Scientist: What surface of the target, a bacterial CRM domain-containing protein, does this nanobody cover?

Colleague: Several helix faces and neighbouring loops, including a stretch near the C-terminus. All structures and binding outcomes here are computed, not measured.

Scientist: The target is MKLSGKEKRKLRAAGNRLKPEVWIGKEGISEGVAETIENSFQTKELVKIKLQENCSLDKNEAAQILAQMITAQVVQIIGNTILLYRPLPEQAEEFLRCCGFLFRTYPKIHQTGG

The starting nanobody, numbered sequentially rather than by an antibody scheme, is QVQLQESGGGLVQAGGSLRLSCAASGSSFYINRMGWYRQAPGKLRELVAAIINGYPPEYADSVKGRFTISRDNAKNTVYLQMNSLKAEDTAVYYCNAEVFRGIKLGEYWGQGTQVTVSS

Predicted complex (target, then binder):
């Protein structure tokens, strides 16, 4: 199910009360950053992320990458702050069908031999 | 680089069970999605089961109720418990993972493990 404009407005309002809990600095988006965001989503549906001044990533690009890595939706980008949403597990199947991040097949040219 | 190593395949009689394992190894990677595909002779490779962090597993209709996928994120390992096996389940089973190394997305495949179900 795609978030409606009304649903996004409610999530943004809830997000305004949140403080950033994940910071992305000069090392960019790392395995540790992804794991931290994933752990936060175990207990929450909204996670606020801040790009520090020493981060070289464009905020819109960072938001798209994070949304893909965590299978989440970008709700808001204000300044250097990104608000991500991921539904409760009961609703997650509908979100995946709606948002199109399911089950990609890539050409084998991106695989290295083992 | 990331490597996927499968184990647990073999020969089993119909109605039997097998458990497949796939461990991801390497440095500096984050795995969002792991799953199993299979390919029988003369057929296209098809999805069997997949698991994405934070979401319920997805299964092909033909295996629902018989197969269970699970994941140990600490070990970067995915398992496929296959029960009530049928001759039609005979195939090479491939582990698949979507892996981020930094911000770059890549797709990785194991070498495959043969599952043969005899009547």
């Amino acid at each position: 199910m795609k978030l409606s404009g009304k649903e996004k407005r409610k999530l943004r309002a809830a997000g305004n009360r949140l403080k950033p809990e994940v910071w992305i600095g000069k090392e960019g988006i790392s395995e540790g950053v992804a794991e931290t965001i994933e752990n936060s989503f175990q207990t929450k549906e909204l996670v606020k992320i801040k790009l520090q001044e020493n981060c070289s990533l464009d905020k819109n690009e960072a938001a798209q990458i994070l949304a893909q890595m965590i299978t989440a939706q970008v709700v808001q980008i204000i300044g250097n702050t990104i608000l991500l949403y991921r539904p409760l597990p009961e609703q997650a199947e509908e979100f995946l069908r709606c948002c199109g991040f399911l089950f990609r097949t890539y050409p084998k040219i991106h695989q290295t031999g083992g | 680089q990331v490597q996927l190593q499968e184990s647990g395949g073999g020969l089993v009689q119909a109605g039997g069970s097998l458990r497949l394992s796939c461990a991801a190894s390497g440095s500096s990677f984050y795995i969002n999605r792991m799953g199993w595909y299979r390919q029988a002779p003369g057929k296209l490779r098809e999805l069997v089961a997949a698991i994405i962090n934070g979401y319920p597993p997805e299964y092909a209709d033909s295996v629902k109720g018989r197969f269970t996928i699970s994941r140990d994120n600490a070990k970067n390992t995915v398992y496929l418990q296959m029960n009530s096996l049928k001759a039609e389940d005979t195939a090479v089973y491939y582990c698949n993972a979507e892996v981020f190394r930094g911000i770059k997305l890549g797709e990785y495949w194991g070498q495959g493990t043969q599952v043969t179900v005899s009547s």

What does R33W+G54V+L105W do to the binder?

Colleague: It is predicted to bind far worse, with no reliable pose. In the starting design, CDR1 Arg33 rests on target Phe103, while CDR2 Gly54 and CDR3 Leu105 only graze the target. Added bulk may crowd the interface, but the replacements cannot be judged separately.

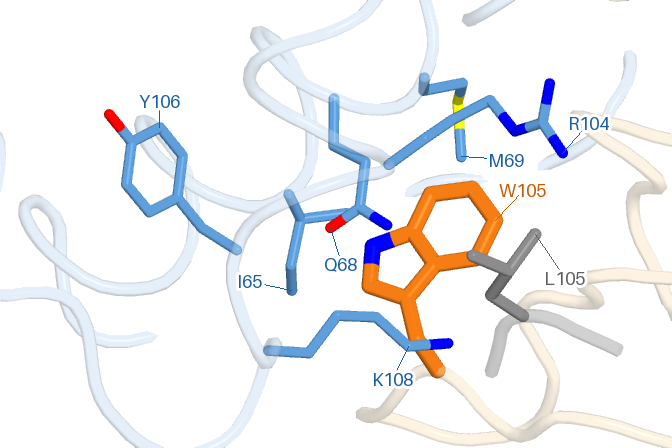
L105W near target Gln68 and Tyr106, with the old side chain gray, the new one orange and target residues blue. In every panel, a dashed line is a polar contact in that particular model; the text follows the consensus of the predictions, so the two can differ.

Scientist: And A50S+F100V?

Colleague: Predicted binding is much weaker, and the placement becomes uncertain. CDR2 Ala50 has no lasting contact, but CDR3 Phe100 lies against target Gln68 and Met69. Valine may be too short to cover them.

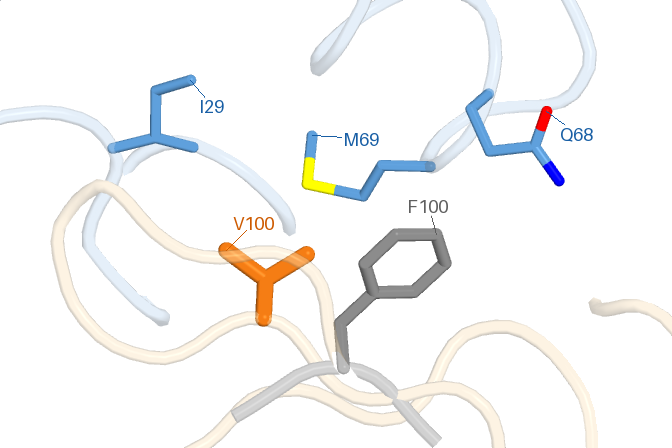
F100V beside target Ile29, Gln68 and Met69.

Scientist: What about R33D+E98F+F100L?

Colleague: That is computed to be strongly unfavorable, without a dependable pose. It reverses the charge at binder position 33, removes the ring at 100 and adds one at CDR3 Glu98, which brushes target Tyr106. Any of these could matter.

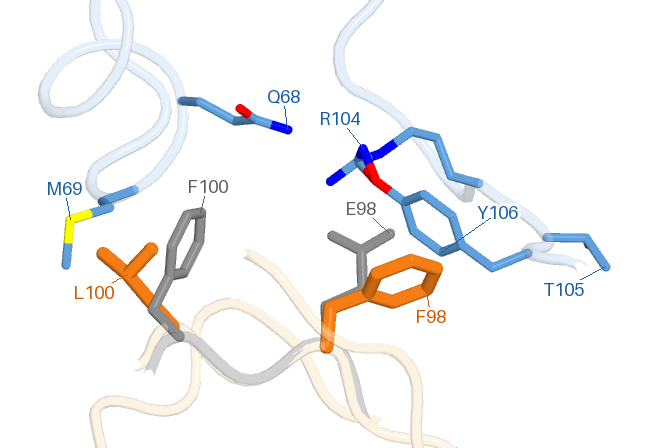
F100L and E98F laid onto the earlier pose, near target Gln68, Met69 and Tyr106.

Scientist: How does R33K+F100H+L105F fare?

Colleague: Predicted binding is about unchanged, so the starting design remains the current lead. In a shifted pose, binder Lys33 meets target Tyr106 instead of Phe103, His100 still covers target Gln68 and Met69, and Phe105 settles against that glutamine. Binder Glu98 gains a hydrogen bond to it too, while Ile103 loses target Ile29. Keeping a positive charge at 33 and a ring at 100 may explain the tolerance.

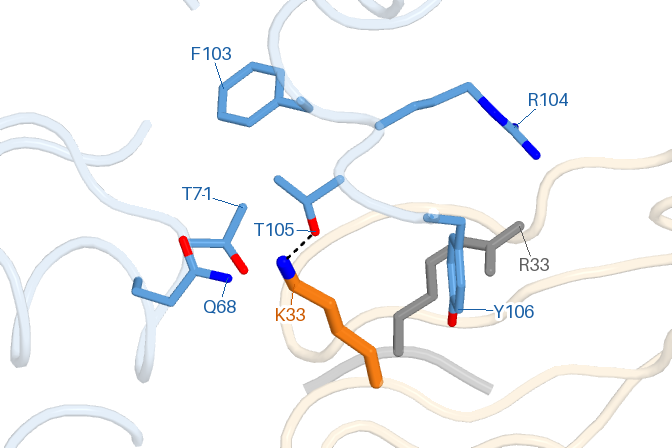
R33K near target Phe103 and Tyr106.

Scientist: What happens with N53Y+E107K?

Colleague: The modelled interface deteriorates. In CDR2, Tyr53 contacts target Glu38 as the asparagine did, and CDR3 position 107 stays peripheral despite its reversed charge. Binder Glu58 and Trp109 even gain contacts, so the contacts don't explain the decline.

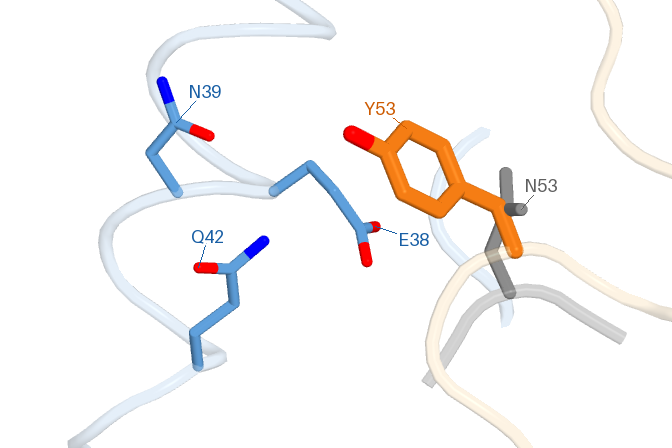
N53Y beside target Glu38, Asn39 and Gln42.

Scientist: And N32Q+A50P+I52Y?

Colleague: It is predicted to bind worse. CDR1 Asn32 hydrogen-bonds to target Thr71, and CDR2 Ile52 leans on the same residue. As the pose shifts, Gln32 bonds to the backbone of target Gln68 instead, and Tyr52 moves to target Phe101. Binder Pro50 picks up target Phe103 and Tyr30 bonds to target Glu38, but these gains may not repay the loss around Thr71.

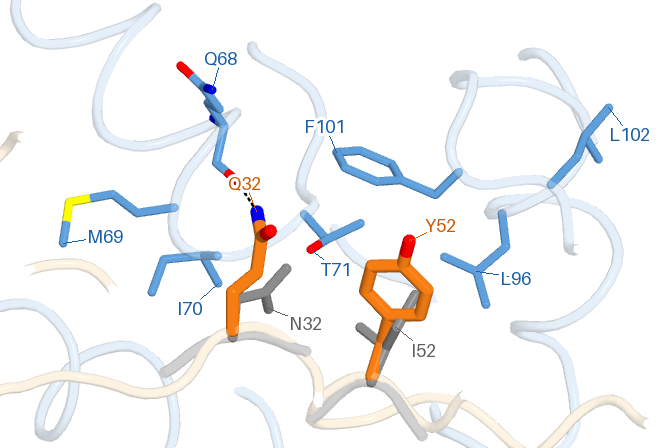
N32Q and I52Y near target Gln68, Thr71 and Phe101.

Scientist: What about Y30F+P56R+F100W?

Colleague: It is predicted to bind better and becomes the current lead. The pose shifts, and CDR1 Phe30 keeps the tyrosine's contacts with target Glu31, Ala34, Glu35 and Met69 while adding Glu38 and Ile70. In CDR2, proline's contact with target Ala92 gives way to a salt bridge between Arg56 and target Glu93. Binder Trp100 offers target Gln68 and Met69 a broader ring. Closer nonpolar packing and charge pairing could both help, though no replacement is isolated.

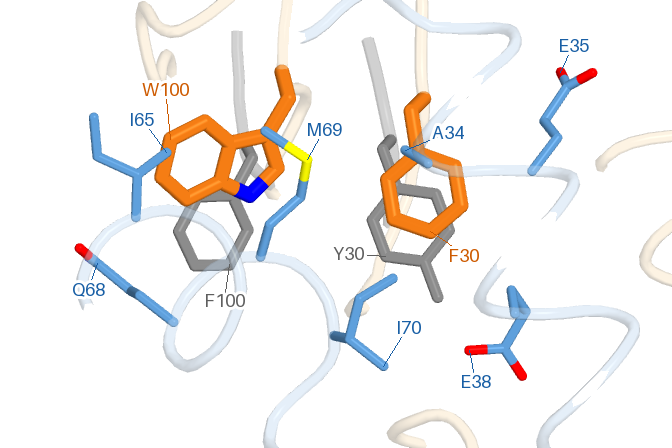
Y30F and F100W near target Ala34, Glu38, Gln68, Met69 and Ile70.

Scientist: On that lead, what does N53R+Y55L+G102I do?

Colleague: Predicted binding is far weaker, with no convincing pose. CDR2 Tyr55 hydrogen-bonds to the backbone of target Thr71 and nestles against that residue, Arg86, Ala92 and Leu96. Leucine lacks its ring and hydroxyl. Enlarging binder Asn53 or CDR3 Gly102, which skims target Ile29 and Met69, may also hurt.

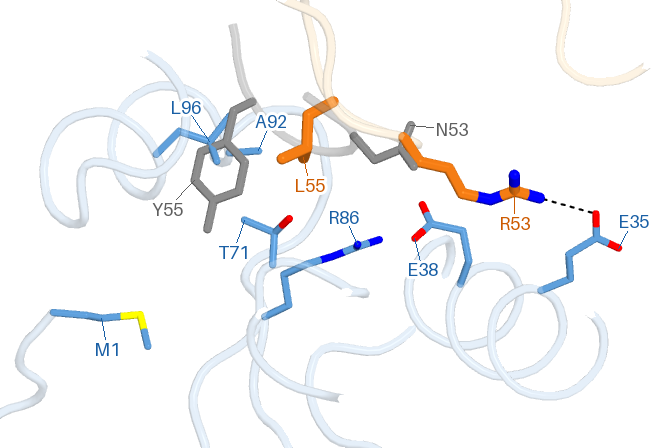
Y55L and N53R near target Glu38, Thr71, Arg86 and Leu96.

Scientist: And G54I+P57G?

Colleague: The design is predicted to bind more weakly. Binder Ile54 now presses on target Arg86, Ala92 and Leu96, while position 57 stays out of contact. The pose shifts, and although binder Trp100 gains target Ile65, Tyr55 loses target Arg86 and Thr71, hydrogen bond included. Isoleucine seems to compete for the tyrosine's space, and losing proline may loosen the loop.

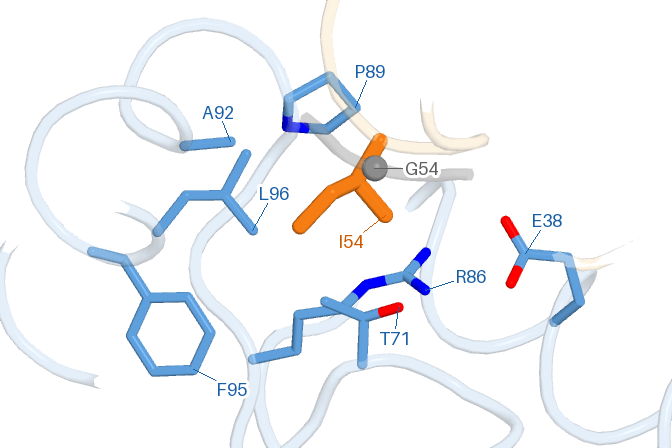
G54I near target Arg86, Ala92 and Leu96.

Scientist: How about N53I+Y55G?

Colleague: The modelled interface deteriorates sharply, leaving no trustworthy pose. Glycine removes the whole side chain that binder Tyr55 sets against target Thr71, and isoleucine puts a nonpolar group at a position facing target Glu38. Both are plausible costs.

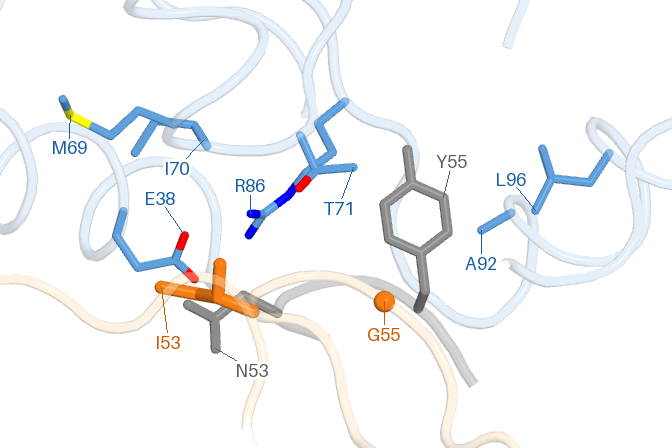
Y55G and N53I laid onto the earlier pose, near target Glu38, Thr71 and Arg86.

Scientist: What comes of I52T+E58W?

Colleague: It is predicted to bind much worse and has no clear placement. Threonine offers target Thr71 less nonpolar surface than binder Ile52 does. CDR2 Glu58 only skirts target Phe103 through Tyr106, where tryptophan may not fit.

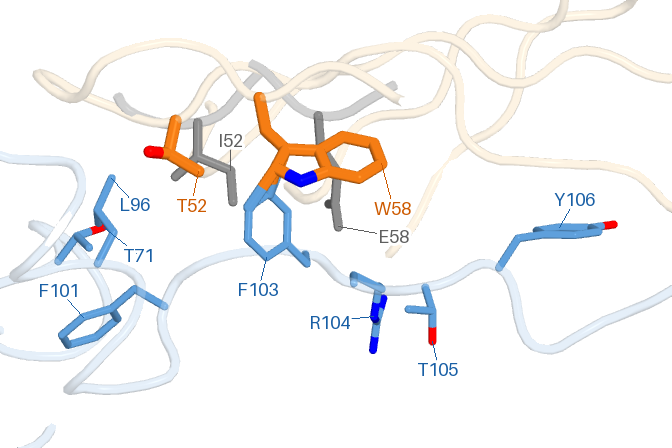
I52T and E58W near target Thr71, Phe103 and Tyr106.

Scientist: And E98K+R101L?

Colleague: That is computed to be highly unfavorable, and the pose is unresolved. Neither CDR3 residue touches the target consistently in the current lead, so contacts offer no explanation. Their charges might help shape the loop.

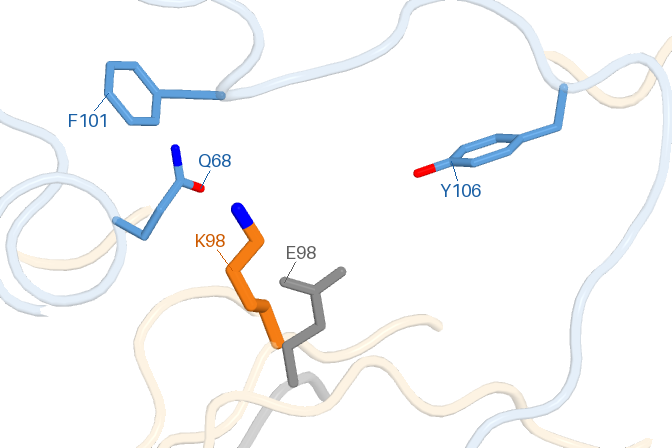
E98K near target Gln68, Phe101 and Tyr106.

Scientist: What about F29Y+I103L+L105V?

Colleague: Predicted binding is much weaker, without a credible pose. CDR1 Phe29 and CDR3 Leu105 make only glancing contacts, whereas binder Ile103 fits against target Ile29 and Ile65. Leucine is similarly nonpolar but branches differently, so shape may matter there.

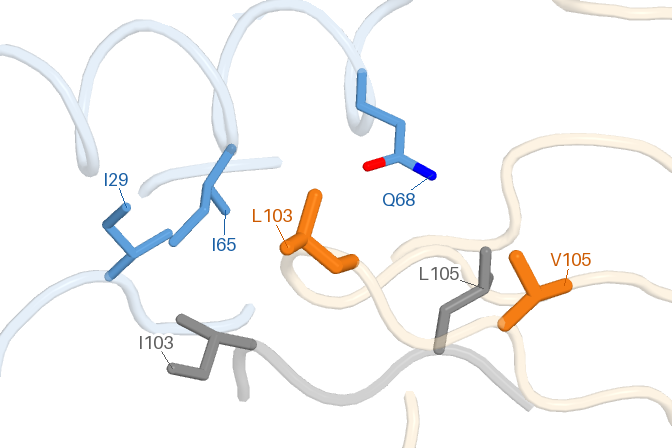
I103L and L105V laid onto the earlier pose, near target Ile29, Ile65 and Gln68.

Scientist: How does R33D+R56S fare?

Colleague: It is predicted to bind far more weakly, with no settled pose. In the current lead, binder Arg33 lies on target Tyr106 and Arg56 pairs with target Glu93. Short aspartate and serine side chains give up both the reach and the positive charge.

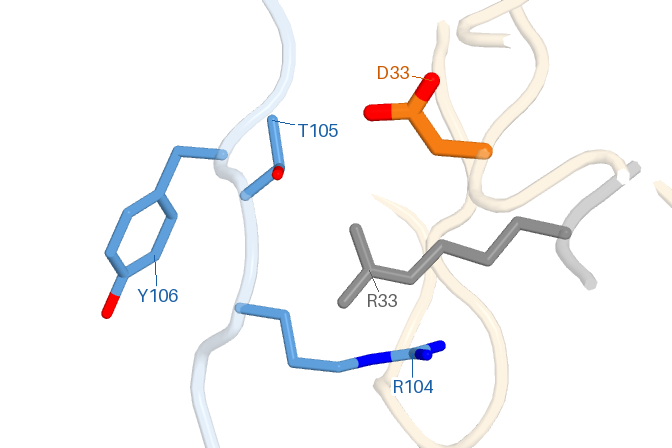
R33D near target Arg104, Thr105 and Tyr106.

Scientist: And R33G+Y55T?

Colleague: The modelled interface deteriorates greatly, and placement is uncertain. Glycine at binder position 33 leaves no side chain for target Tyr106. Threonine at 55 keeps a hydroxyl, but probably cannot carry it as far as the backbone of target Thr71.

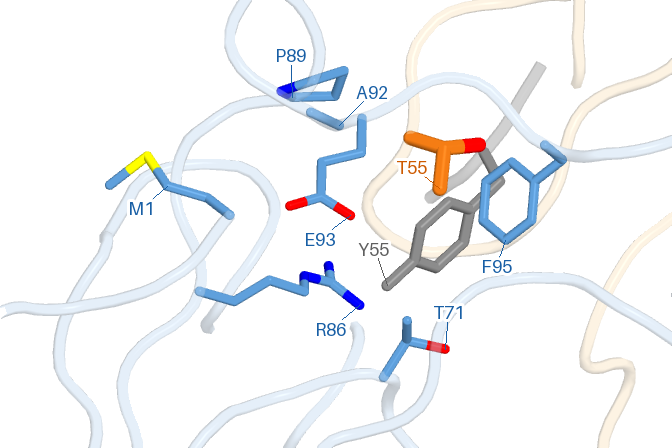
Y55T near target Thr71, Arg86 and Ala92.

Scientist: What does F30L+G54F do?

Colleague: It is predicted to bind far worse, with no reliable pose. Leucine may cover less of the patch around target Ala34 and Met69 than binder Phe30 does. A ring at 54 could crowd binder Tyr55, as isoleucine appears to.

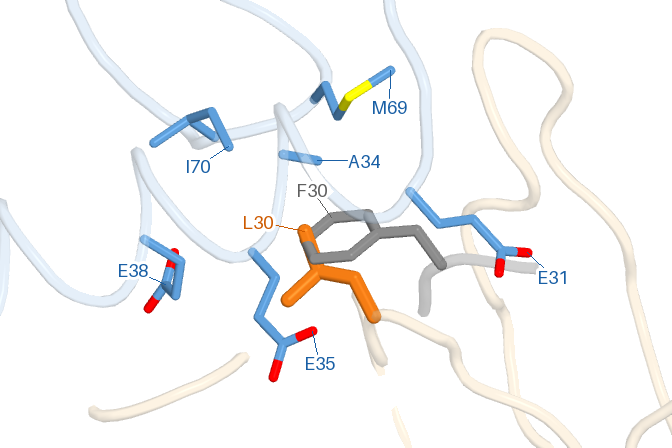
F30L among target Ala34, Glu35, Met69 and Ile70.

Scientist: And R33S+Y55R+W100F?

Colleague: That is computed to be very unfavorable, and no firm pose emerges. Phenylalanine at binder position 100 is accommodated in the starting design, so suspicion falls more on the others. Ser33 lacks arginine's reach toward target Tyr106, and Arg55 puts a positive charge near target Arg86.

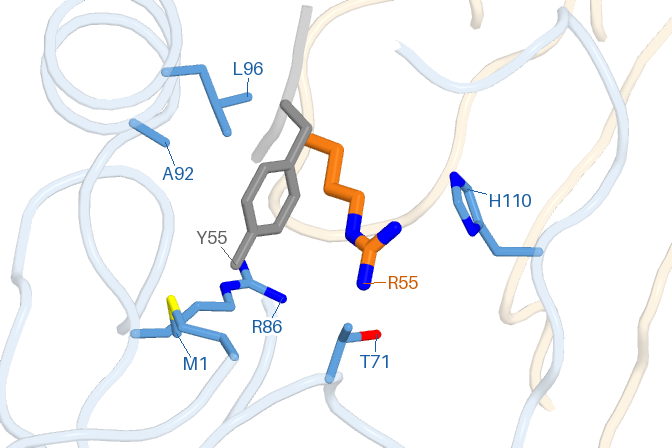
Y55R near target Thr71, Arg86 and Leu96.

Scientist: What about L105R+E107D?

Colleague: It is predicted to bind more tightly and becomes the current lead. Binder Leu105 only grazes target Gln68, and Arg105 has no persistent contact, so a charged residue may suit this apparently exposed spot. Binder Glu107 brushes target Ile109, whereas the shorter Asp107 rests against target Pro107. The pose shifts, and binder Asn32 gains a hydrogen bond to the backbone of target Gln68. The benefit may be partly indirect and belongs to the pair.

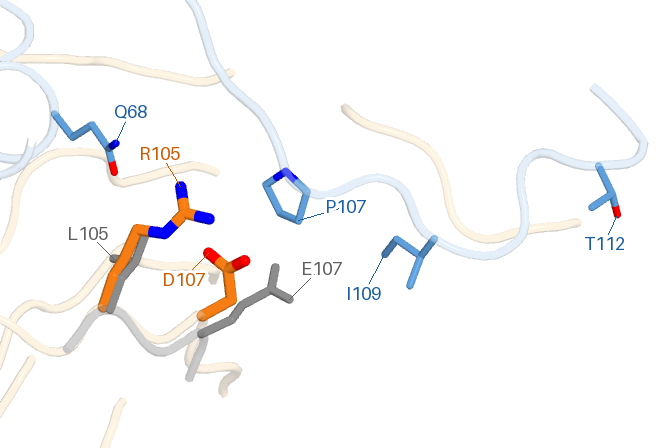
E107D and L105R near target Gln68, Pro107 and Ile109.

Scientist: On that lead, how does N96I+W100I+I103M do?

Colleague: Predicted binding is far weaker, with no dependable pose. All three CDR3 positions touch the target: Asn96 at its Pro107, Trp100 at its Gln68 and Met69, and Ile103 at its Ile29 and Ile65. Like valine and leucine, isoleucine at 100 lacks a flat face, though the other replacements could contribute.

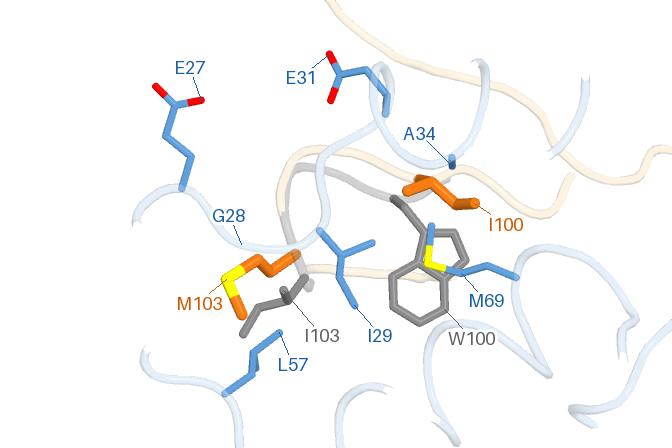
W100I and I103M near target Ile29, Glu31 and Met69.

Scientist: Which design is best overall?

Colleague: The one carrying Y30F+P56R+F100W+L105R+E107D. It is predicted to bind far better than the starting design, with moderate confidence in the modelled interface.

Its sequence is QVQLQESGGGLVQAGGSLRLSCAASGSSFFINRMGWYRQAPGKLRELVAAIINGYRPEYADSVKGRFTISRDNAKNTVYLQMNSLKAEDTAVYYCNAEVWRGIKRGDYWGQGTQVTVSS

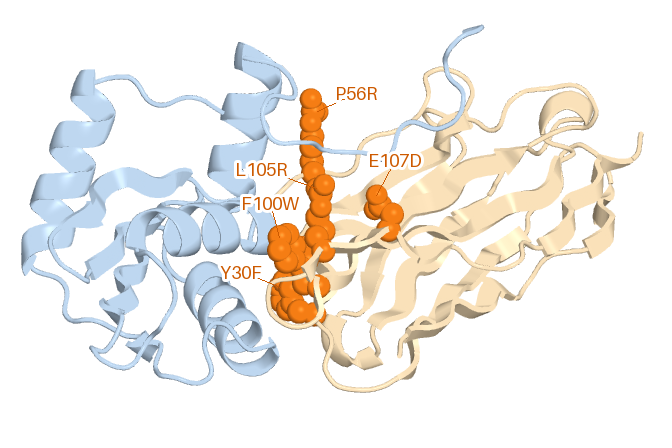
The final complex, with the target pale blue, the binder pale orange and side chains that differ from the start as orange spheres.

Scientist: So what does this target want from a binder?

Colleague: The predictions favor rings at binder positions 30 and 100, here phenylalanine and tryptophan, around target Met69, with Ile103 against target Ile29 and Ile65. They favor binder Asn32, Ile52 and Tyr55 around target Thr71, Asn53 beside target Glu38, and Arg56 facing target Glu93. A long, positive side chain at binder position 33 suits target Tyr106, which binder Glu58 also hydrogen-bonds. Target Pro107 is met by binder Asn96 and Asp107 and by framework Tyr37 and Trp109.

Since replacements always come in groups, each preference is an inference. The predictions argue against adding bulk at binder Gly54, replacing Tyr55 or Ile103, putting short or acidic residues at 33, and using aliphatic side chains at 100.